# Designing a minibinder for a tail assembly chaperone

A tryptophan on one of the target's helices offers a broad aromatic face, with a phenylalanine beside it and charged side chains on either flank. The target is a tail assembly chaperone, and the design is a 66-residue minibinder that meets it through its second and third helices.

Target sequence: MNDAINPDVYQGFSNGAQMIDITENLNGNGAQAVQYIGRSTRLDGVVKGDPIEDLTKAKWFVERELQRQLAKRPPRPRVWDRWEDVPEGTQITDAAGDAWYRNTPTFDEVPGPFTEIIRGARA

Starting binder: SNRMYTDDELRAKALKFFEEDAPAAGGDEDKRFDMFKKFVESLLEKGNITEDQADDLNGLYMKYFQ

In silico complex, binder last:
Amino acid sequence: MNDAINPDVYQGFSNGAQMIDITENLNGNGAQAVQYIGRSTRLDGVVKGDPIEDLTKAKWFVERELQRQLAKRPPRPRVWDRWEDVPEGTQITDAAGDAWYRNTPTFDEVPGPFTEIIRGARA
Amino acid sequence: SNRMYTDDELRAKALKFFEEDAPAAGGDEDKRFDMFKKFVESLLEKGNITEDQADDLNGLYMKYFQ
């Protein structure tokens, strides 16, 4: 009979290790992903439920963590080839390194490409 | 309106989901997960929570149903 408090799929790892020895030290996404991978890919053949379902769940948690990590990155500067492609009101540098404020009247001779200037966000 | 939830509001909504909605799965762990996934995805899509808050929910789900 499976131990409902500590089921077989979370035990039996080397040196007496249990799933919780790892997962209690991870964030929510990581803990869940490791739990489902760890219980669905065992070499000893102990299983709970359908491994395809478990791997599908693990994939979802890995994707959630990827999105969380991506959300922490500063935005990357956008680059445009032509003045008219730059959204109005955008601060940019031209190919010569000069800074501009993109407005509706254009400077036909300003050299592209144009790289977005990203300033710190206000609180 | 789709305002951001505080951490306290989120915890309250999560507990309500765990206690009142999740039992409709009737012990079917896969159905319960699908319900929970939709709950989290809805909150993210509406802009009510951040990815950090979604991570908190994912941890709470694990602890509540372990």

All structures and outcomes here are computed, so any change in binding is a prediction rather than a measurement. Each round makes substitutions in the incumbent, the best binder so far.

## 1. D55E+N58M

In helix 3, binder Asp55 hydrogen-bonds to the target's Gly28 and Asn29 and lies near its Glu65. Binder Asn58 bonds to Asn29 and Gln32, beside the target's Trp60 and Phe61. The variant scores far below the incumbent. It cannot be placed reliably, perhaps because longer side chains disturb these close polar contacts.

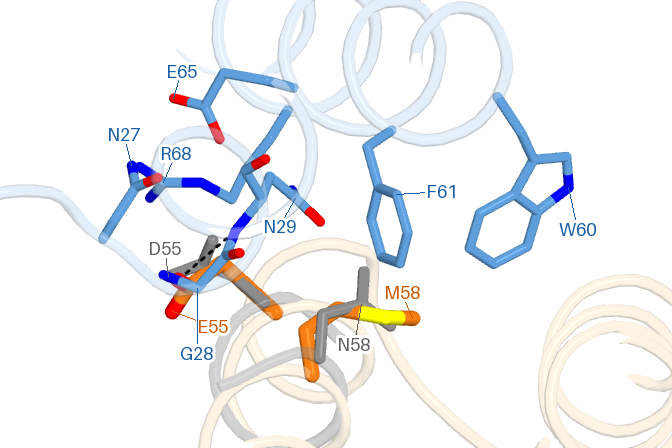
D55E+N58M, with old side chains in gray, new ones in orange, and target residues including Asn29, Trp60 and Glu65 in blue. Throughout, dashed lines are the polar contacts of just the one model drawn; the discussion ignores those that don't recur across predictions.

## 2. D55T+M62N

Asp55 becomes threonine, while Met62, which lies against the target's Thr23, Ala31, Gln32 and Gln35, becomes asparagine. The pair is predicted to be very harmful. No dependable complex emerges to show which substitution is responsible.

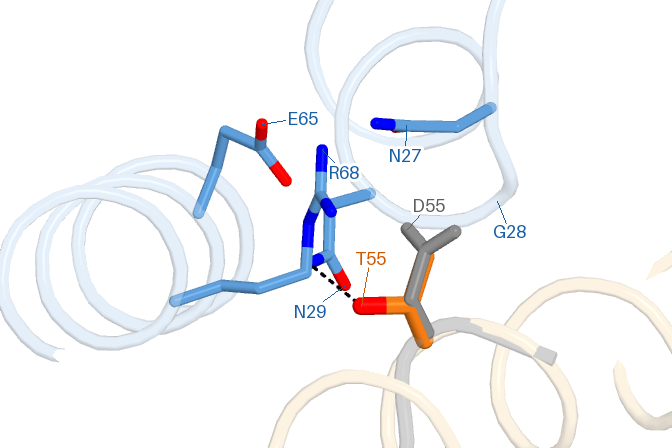
D55T near the target's Asn27, Gly28 and Asn29.

## 3. D30Q+N58L

Asp30, in helix 2, forms a salt bridge with the target's Lys57, close to its like-charged Glu53. Replacing it along with Asn58 scores far below the incumbent. The binder's placement is uncertain, but glutamine cannot form a salt bridge, and leucine has no side-chain group to bond with Asn29.

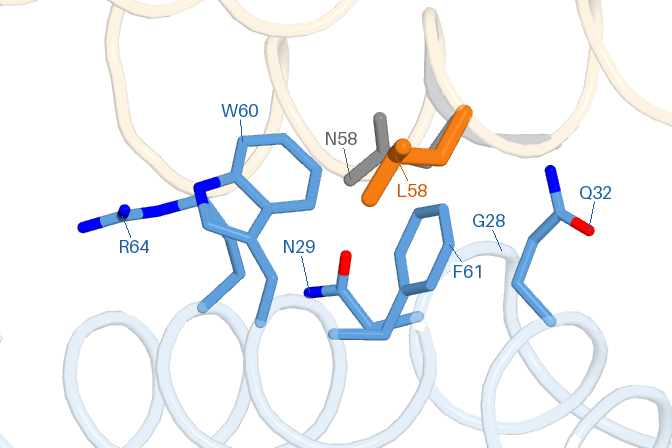
N58L, laid onto the earlier design's pose, with the target's Asn29, Trp60 and Phe61.

## 4. N58G+M62D

Asn58 and Met62, both in contact with the target's Gln32, become glycine and aspartate. The result is predicted to be harmful. Gly58 only grazes Gln32 and Phe61, and Asp62 reaches Gln32 alone, suggesting that helix 3 covers too little of the target.

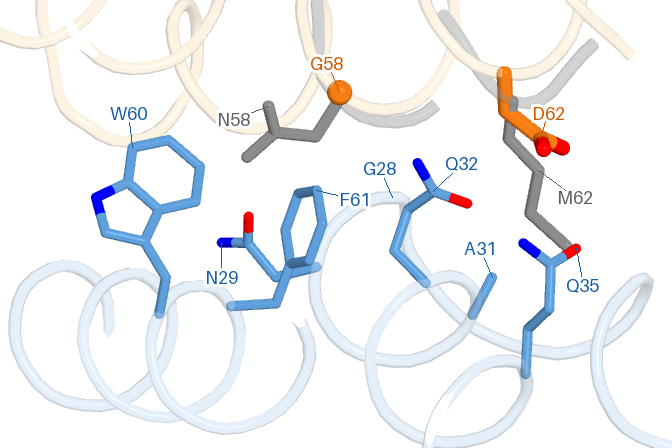
N58G+M62D facing the target's Ala31, Gln32 and Phe61.

## 5. D55T+N58G

Asp55 and Asn58 both hydrogen-bond to the target's Asn29. Substituting them together is predicted to be harmless, though the incumbent stays. Thr55 keeps the bonds to Gly28 and Asn29 and adds one to Asn27, while Gly58 retains a backbone bond to Gln32. Removing the charge near Glu65 may offset the lost asparagine.

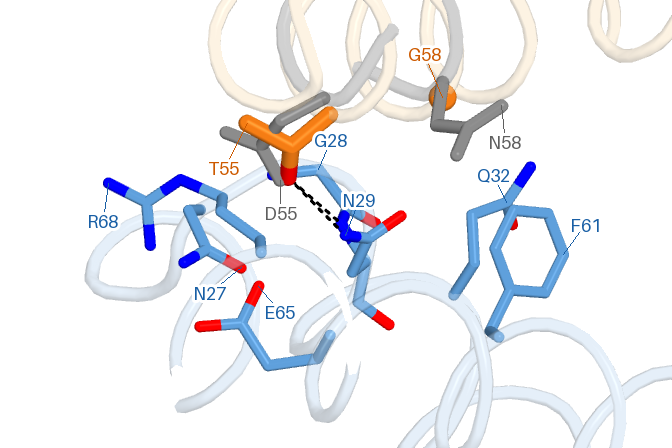
D55T+N58G beside the target's Asn27, Asn29 and Gln32.

## 6. F33Y+Y61L

Binder Phe33 rests against the target's Lys57, Trp60 and Phe61, whereas binder Tyr61 just brushes Gln32. This variant scores below the incumbent. Leu61 meets Gln32 and Phe61, but Tyr33 trades Trp60 and Phe61 for a hydrogen bond to the target's Tyr36, possibly a poor exchange.

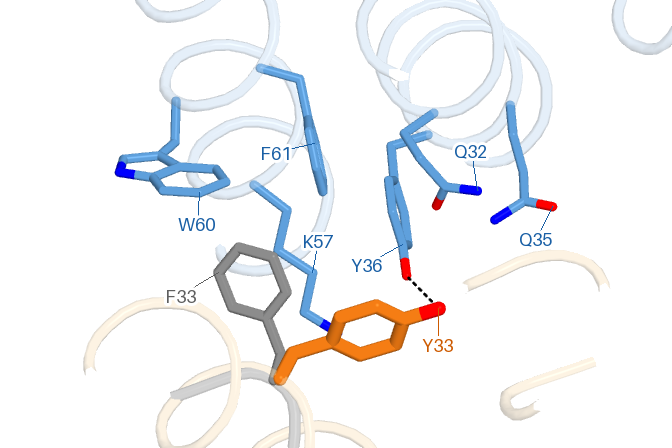
F33Y among the target's Tyr36, Lys57, Trp60 and Phe61.

## 7. D52N+D55E

Asp52 forms a salt bridge with the target's Arg68, which Asp55 also touches. The variant scores about level with the incumbent and is not kept. Asn52 still hydrogen-bonds to Arg68, and Glu55 keeps the Gly28 bond while losing those to Asn29. D55E is therefore tolerable here, casting suspicion on N58M in round 1.

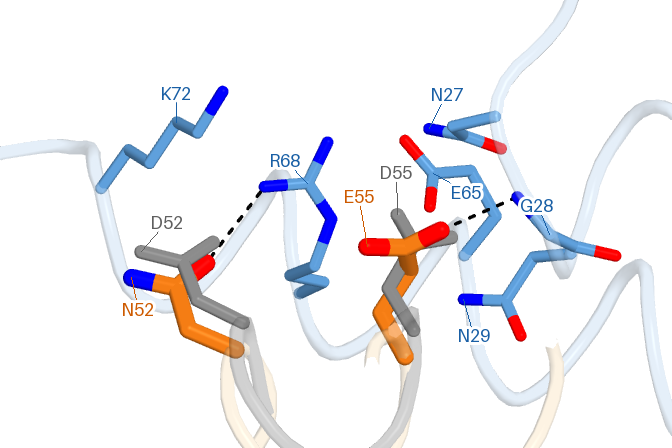
D52N+D55E near the target's Gly28, Asn29 and Arg68.

## 8. D55N+G59A

Asp55, the acid near the target's Glu65, becomes its amide, and Gly59, lightly touching the target's Gly28, becomes alanine. The pair scores above the incumbent and replaces it. Asn55 preserves the hydrogen bonds to Gly28 and Asn29 without the like charge. Ala59 adds no contact but may steady the helix, so either could contribute.

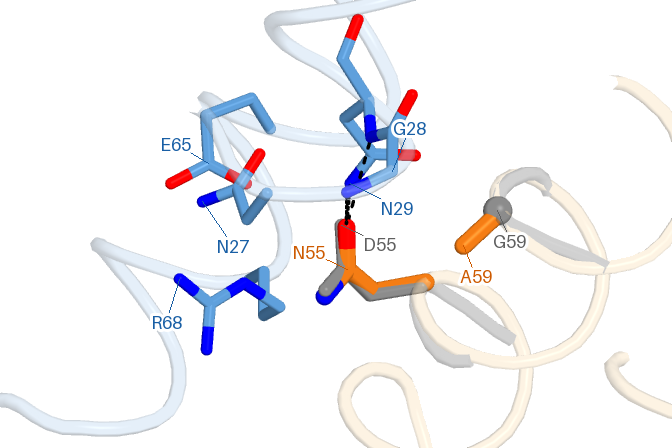
D55N+G59A beside the target's Gly28, Asn29 and Glu65.

## 9. E29R+M62L

Binder Glu29 pairs with the target's Arg39, and Met62 spans the patch from Thr23 to Gln35. Changing both is predicted to be very harmful. Arg29 finds no lasting partner, plausibly repelled by Arg39. Leu62 touches only Gln32, and Phe33 loses Trp60.

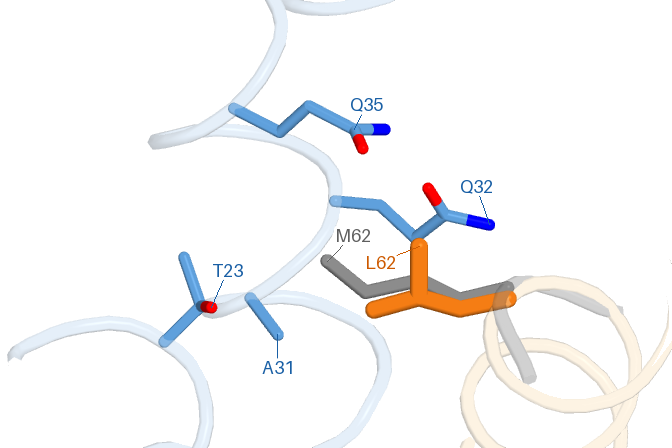
M62L with the target's Thr23, Ala31, Gln32 and Gln35.

## 10. F33I+E51Y

Phe33 sits on the target's aromatic pair, while Glu51 forms a salt bridge with its Arg64 and lies against Gln67 and Arg68. The variant scores far below the incumbent. Its position is unresolved, and losing either the ring or the charge could be the cause.

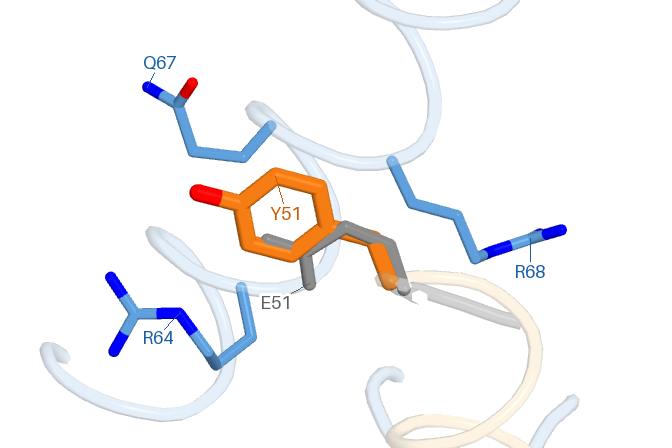
E51Y near the target's Arg64, Gln67 and Arg68.

## 11. E29D+F33M

Glu29, the partner of the target's Arg39, is shortened, and Phe33, next to its Trp60, becomes methionine. The prediction is that this is very harmful. Asp29 switches to the target's Lys48, Asp30 takes up Arg39, and Met33 misses Trp60. Helix 2 seems to shift, and the new salt bridges do not compensate.

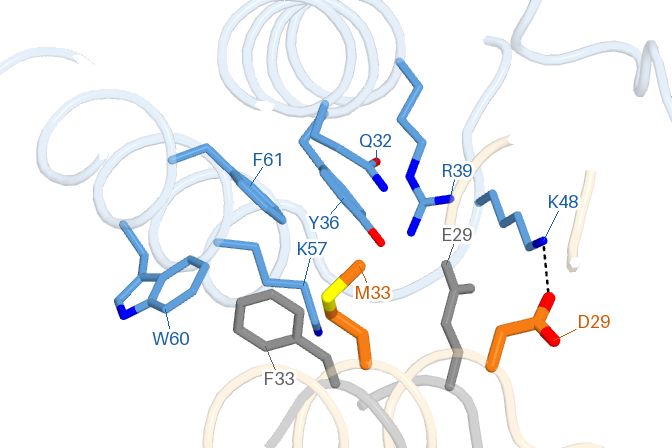
E29D+F33M with the target's Arg39, Lys48 and Trp60.

## 12. E51D+N58I

Glu51 reaches the target's Arg64, and Asn58 now nestles against Gly28 and Phe61 while bonding to Asn29 and Gln32. These substitutions score far below the incumbent. No trustworthy arrangement is found. Aspartate may be too short for Arg64, or isoleucine too bulky beside Gly28.

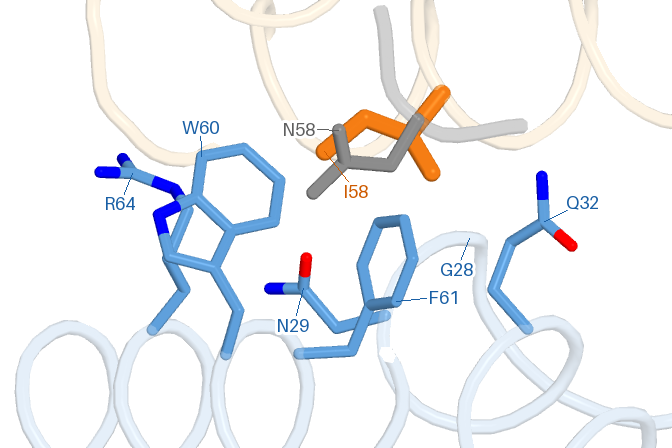
N58I among the target's Gly28, Asn29 and Phe61.

## 13. N58F+M62Y

Aromatic rings replace Asn58, which bonds to the target's Asn29, and Met62, which lies by its Thr23. The pair is predicted to be harmful. Phe58 reaches Trp60 and Tyr62 bonds to Thr23, but the Asn29 bond disappears, and binder Phe33, Val40 and Glu41 all lose their Trp60 contacts. The added bulk may push helix 2 aside.

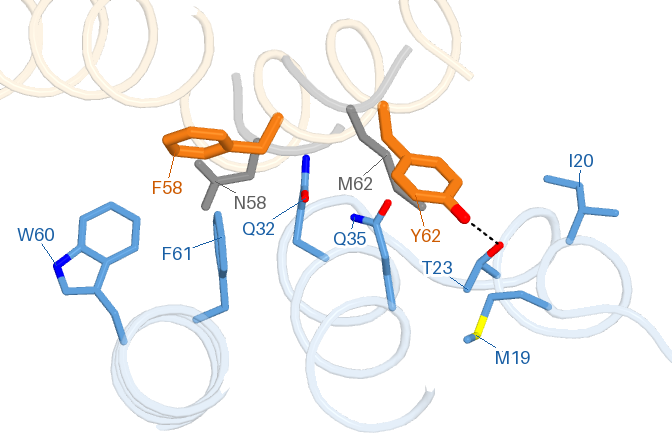
N58F+M62Y facing the target's Thr23, Trp60 and Phe61.

## 14. L15K+N58S

Leu15, in helix 1, has no regular contact with the target, while Asn58 bonds to its Asn29 and Gln32. The variant scores above the incumbent and is carried forward. Ser58 keeps the Asn29 bond, binder Phe36 gains Trp60 and Phe61, and binder Tyr61 settles against Gln32, now Met62's only partner. The smaller serine may allow a closer fit, though Lys15 could help indirectly despite making no steady contact.

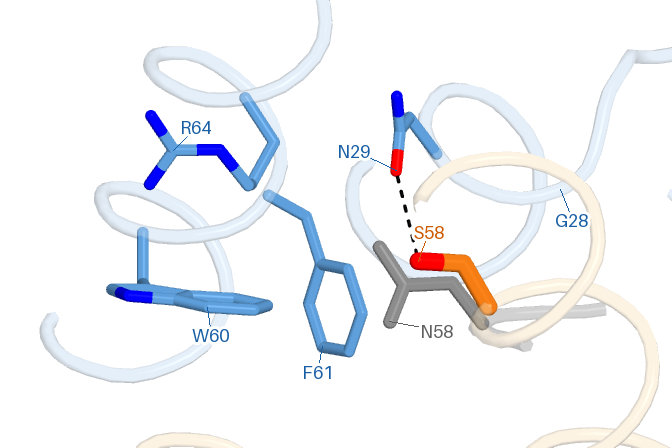
N58S beside the target's Gly28, Asn29 and Phe61.

## 15. E51Q+M62L

Glu51, paired with the target's Arg64, becomes neutral, and Met62, against its Gln32, becomes leucine. This scores below the incumbent. Leu62 keeps Gln32, but Gln51 loses the salt bridge, a likely cost. Binder Tyr61 also loses its contacts with the target's Tyr36 and Phe61.

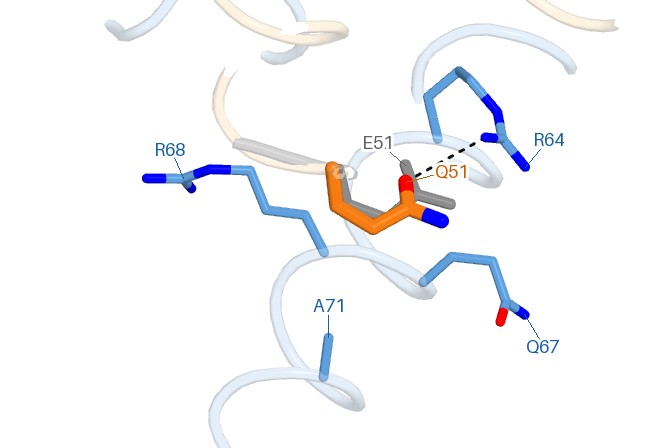
E51Q near the target's Arg64, Gln67 and Arg68.

## 16. E29P+N55D

Binder Glu29 now bonds to the target's Tyr36 as well as Arg39, and Asn55 bonds to its Gly28 and Asn29. The combination is predicted to be harmful. Pro29 merely skims Lys57, and Asp55 keeps its hydrogen bonds but returns a negative charge to the vicinity of Glu65. Either change could explain the decline.

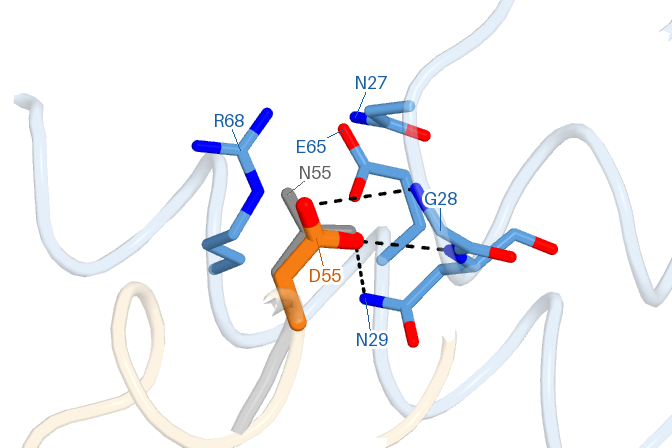
N55D with the target's Gly28, Asn29 and Glu65.

## 17. F33W+E41W

Phe33 lies against the target's Trp60, and Glu41 hydrogen-bonds to it. With tryptophan at both positions, the design scores far below the incumbent. The complex cannot be modelled with confidence, perhaps because the large rings crowd an already well-covered residue.

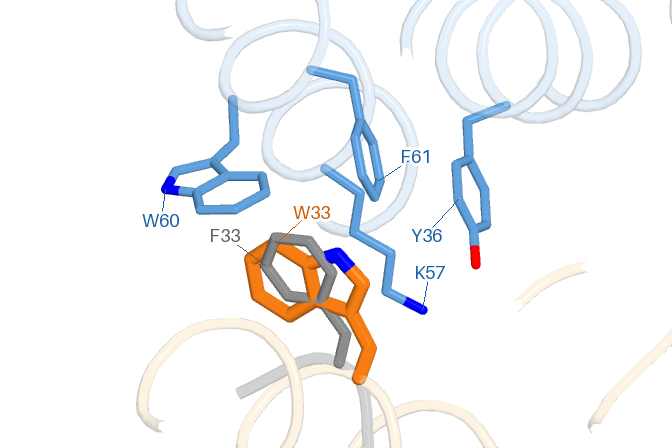
F33W among the target's Lys57, Trp60 and Phe61.

## 18. K37R+M62Q

Lys37 lies along the target's Trp60, and Met62 touches its Gln32. The substitutions are predicted to be harmless but are not adopted. Arg37 and Gln62 keep the same partners, and binder Gln66 adds a bond to Gln32. Long, flexible replacements apparently do the same job.

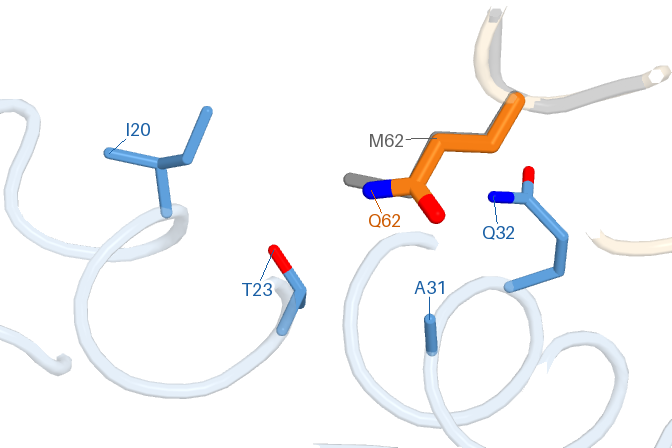
M62Q near the target's Thr23, Ala31 and Gln32.

## 19. D30L+A59L

Asp30 pairs with the target's Lys57 despite nearby Glu53, and Ala59 grazes its Gly28. Leucine at both scores below the incumbent. Leu30 removes the repulsion but also the salt bridge, Leu59 gains nothing, and binder Glu29 and Tyr61 lose their bonds to the target's Tyr36. Those lost polar contacts may outweigh the relief.

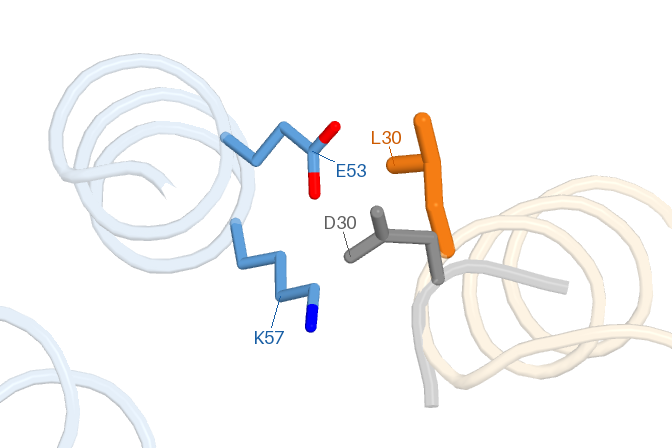
D30L beside the target's Glu53 and Lys57.

## What the predictions favor

The best design comes from round 14 and carries L15K+D55N+N58S+G59A. It scores far above the start, with a confidently predicted interface.

Final binder: SNRMYTDDELRAKAKKFFEEDAPAAGGDEDKRFDMFKKFVESLLEKGNITEDQANDLSALYMKYFQ

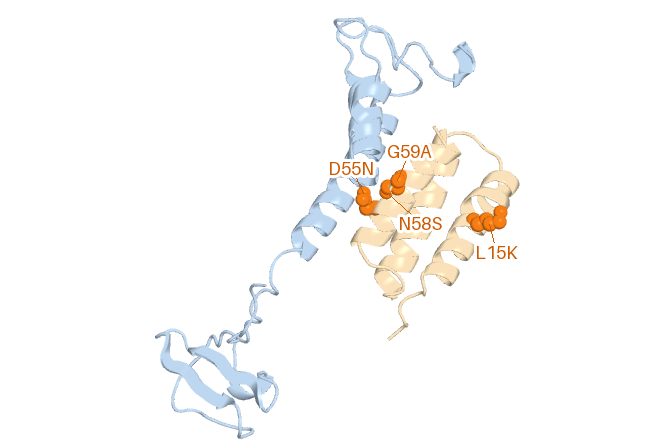
The final complex, with the target in pale blue, the binder in pale orange and side chains that differ from the start as orange spheres.

Because substitutions come in pairs, single-position preferences are inferences. The predictions favor covering the target's Trp60 and Phe61 with binder Phe33 and Phe36, with Lys37, Val40 and Glu41 completing the surround of Trp60. Every variant replacing Phe33 scores lower.

They also favor acids at binder positions 29, 30 and 51, facing the target's Arg39, Lys57 and Arg64. Even the variants that only shorten Glu29 or Glu51 at those sites lose ground, although each carries a second substitution. Position 52 tolerates an amide in one pairing.

Near the target's Gly28 and Asn29, the favored side chains are compact, neutral and able to hydrogen-bond, as Asn55 and Ser58 are. Binder Tyr61 adds a bond to the target's Tyr36, and position 62 accepts methionine or glutamine in the final setting. The predictions argue against bulky hydrophobic residues at 58, extra bulk around Trp60, and giving up the flanking salt bridges.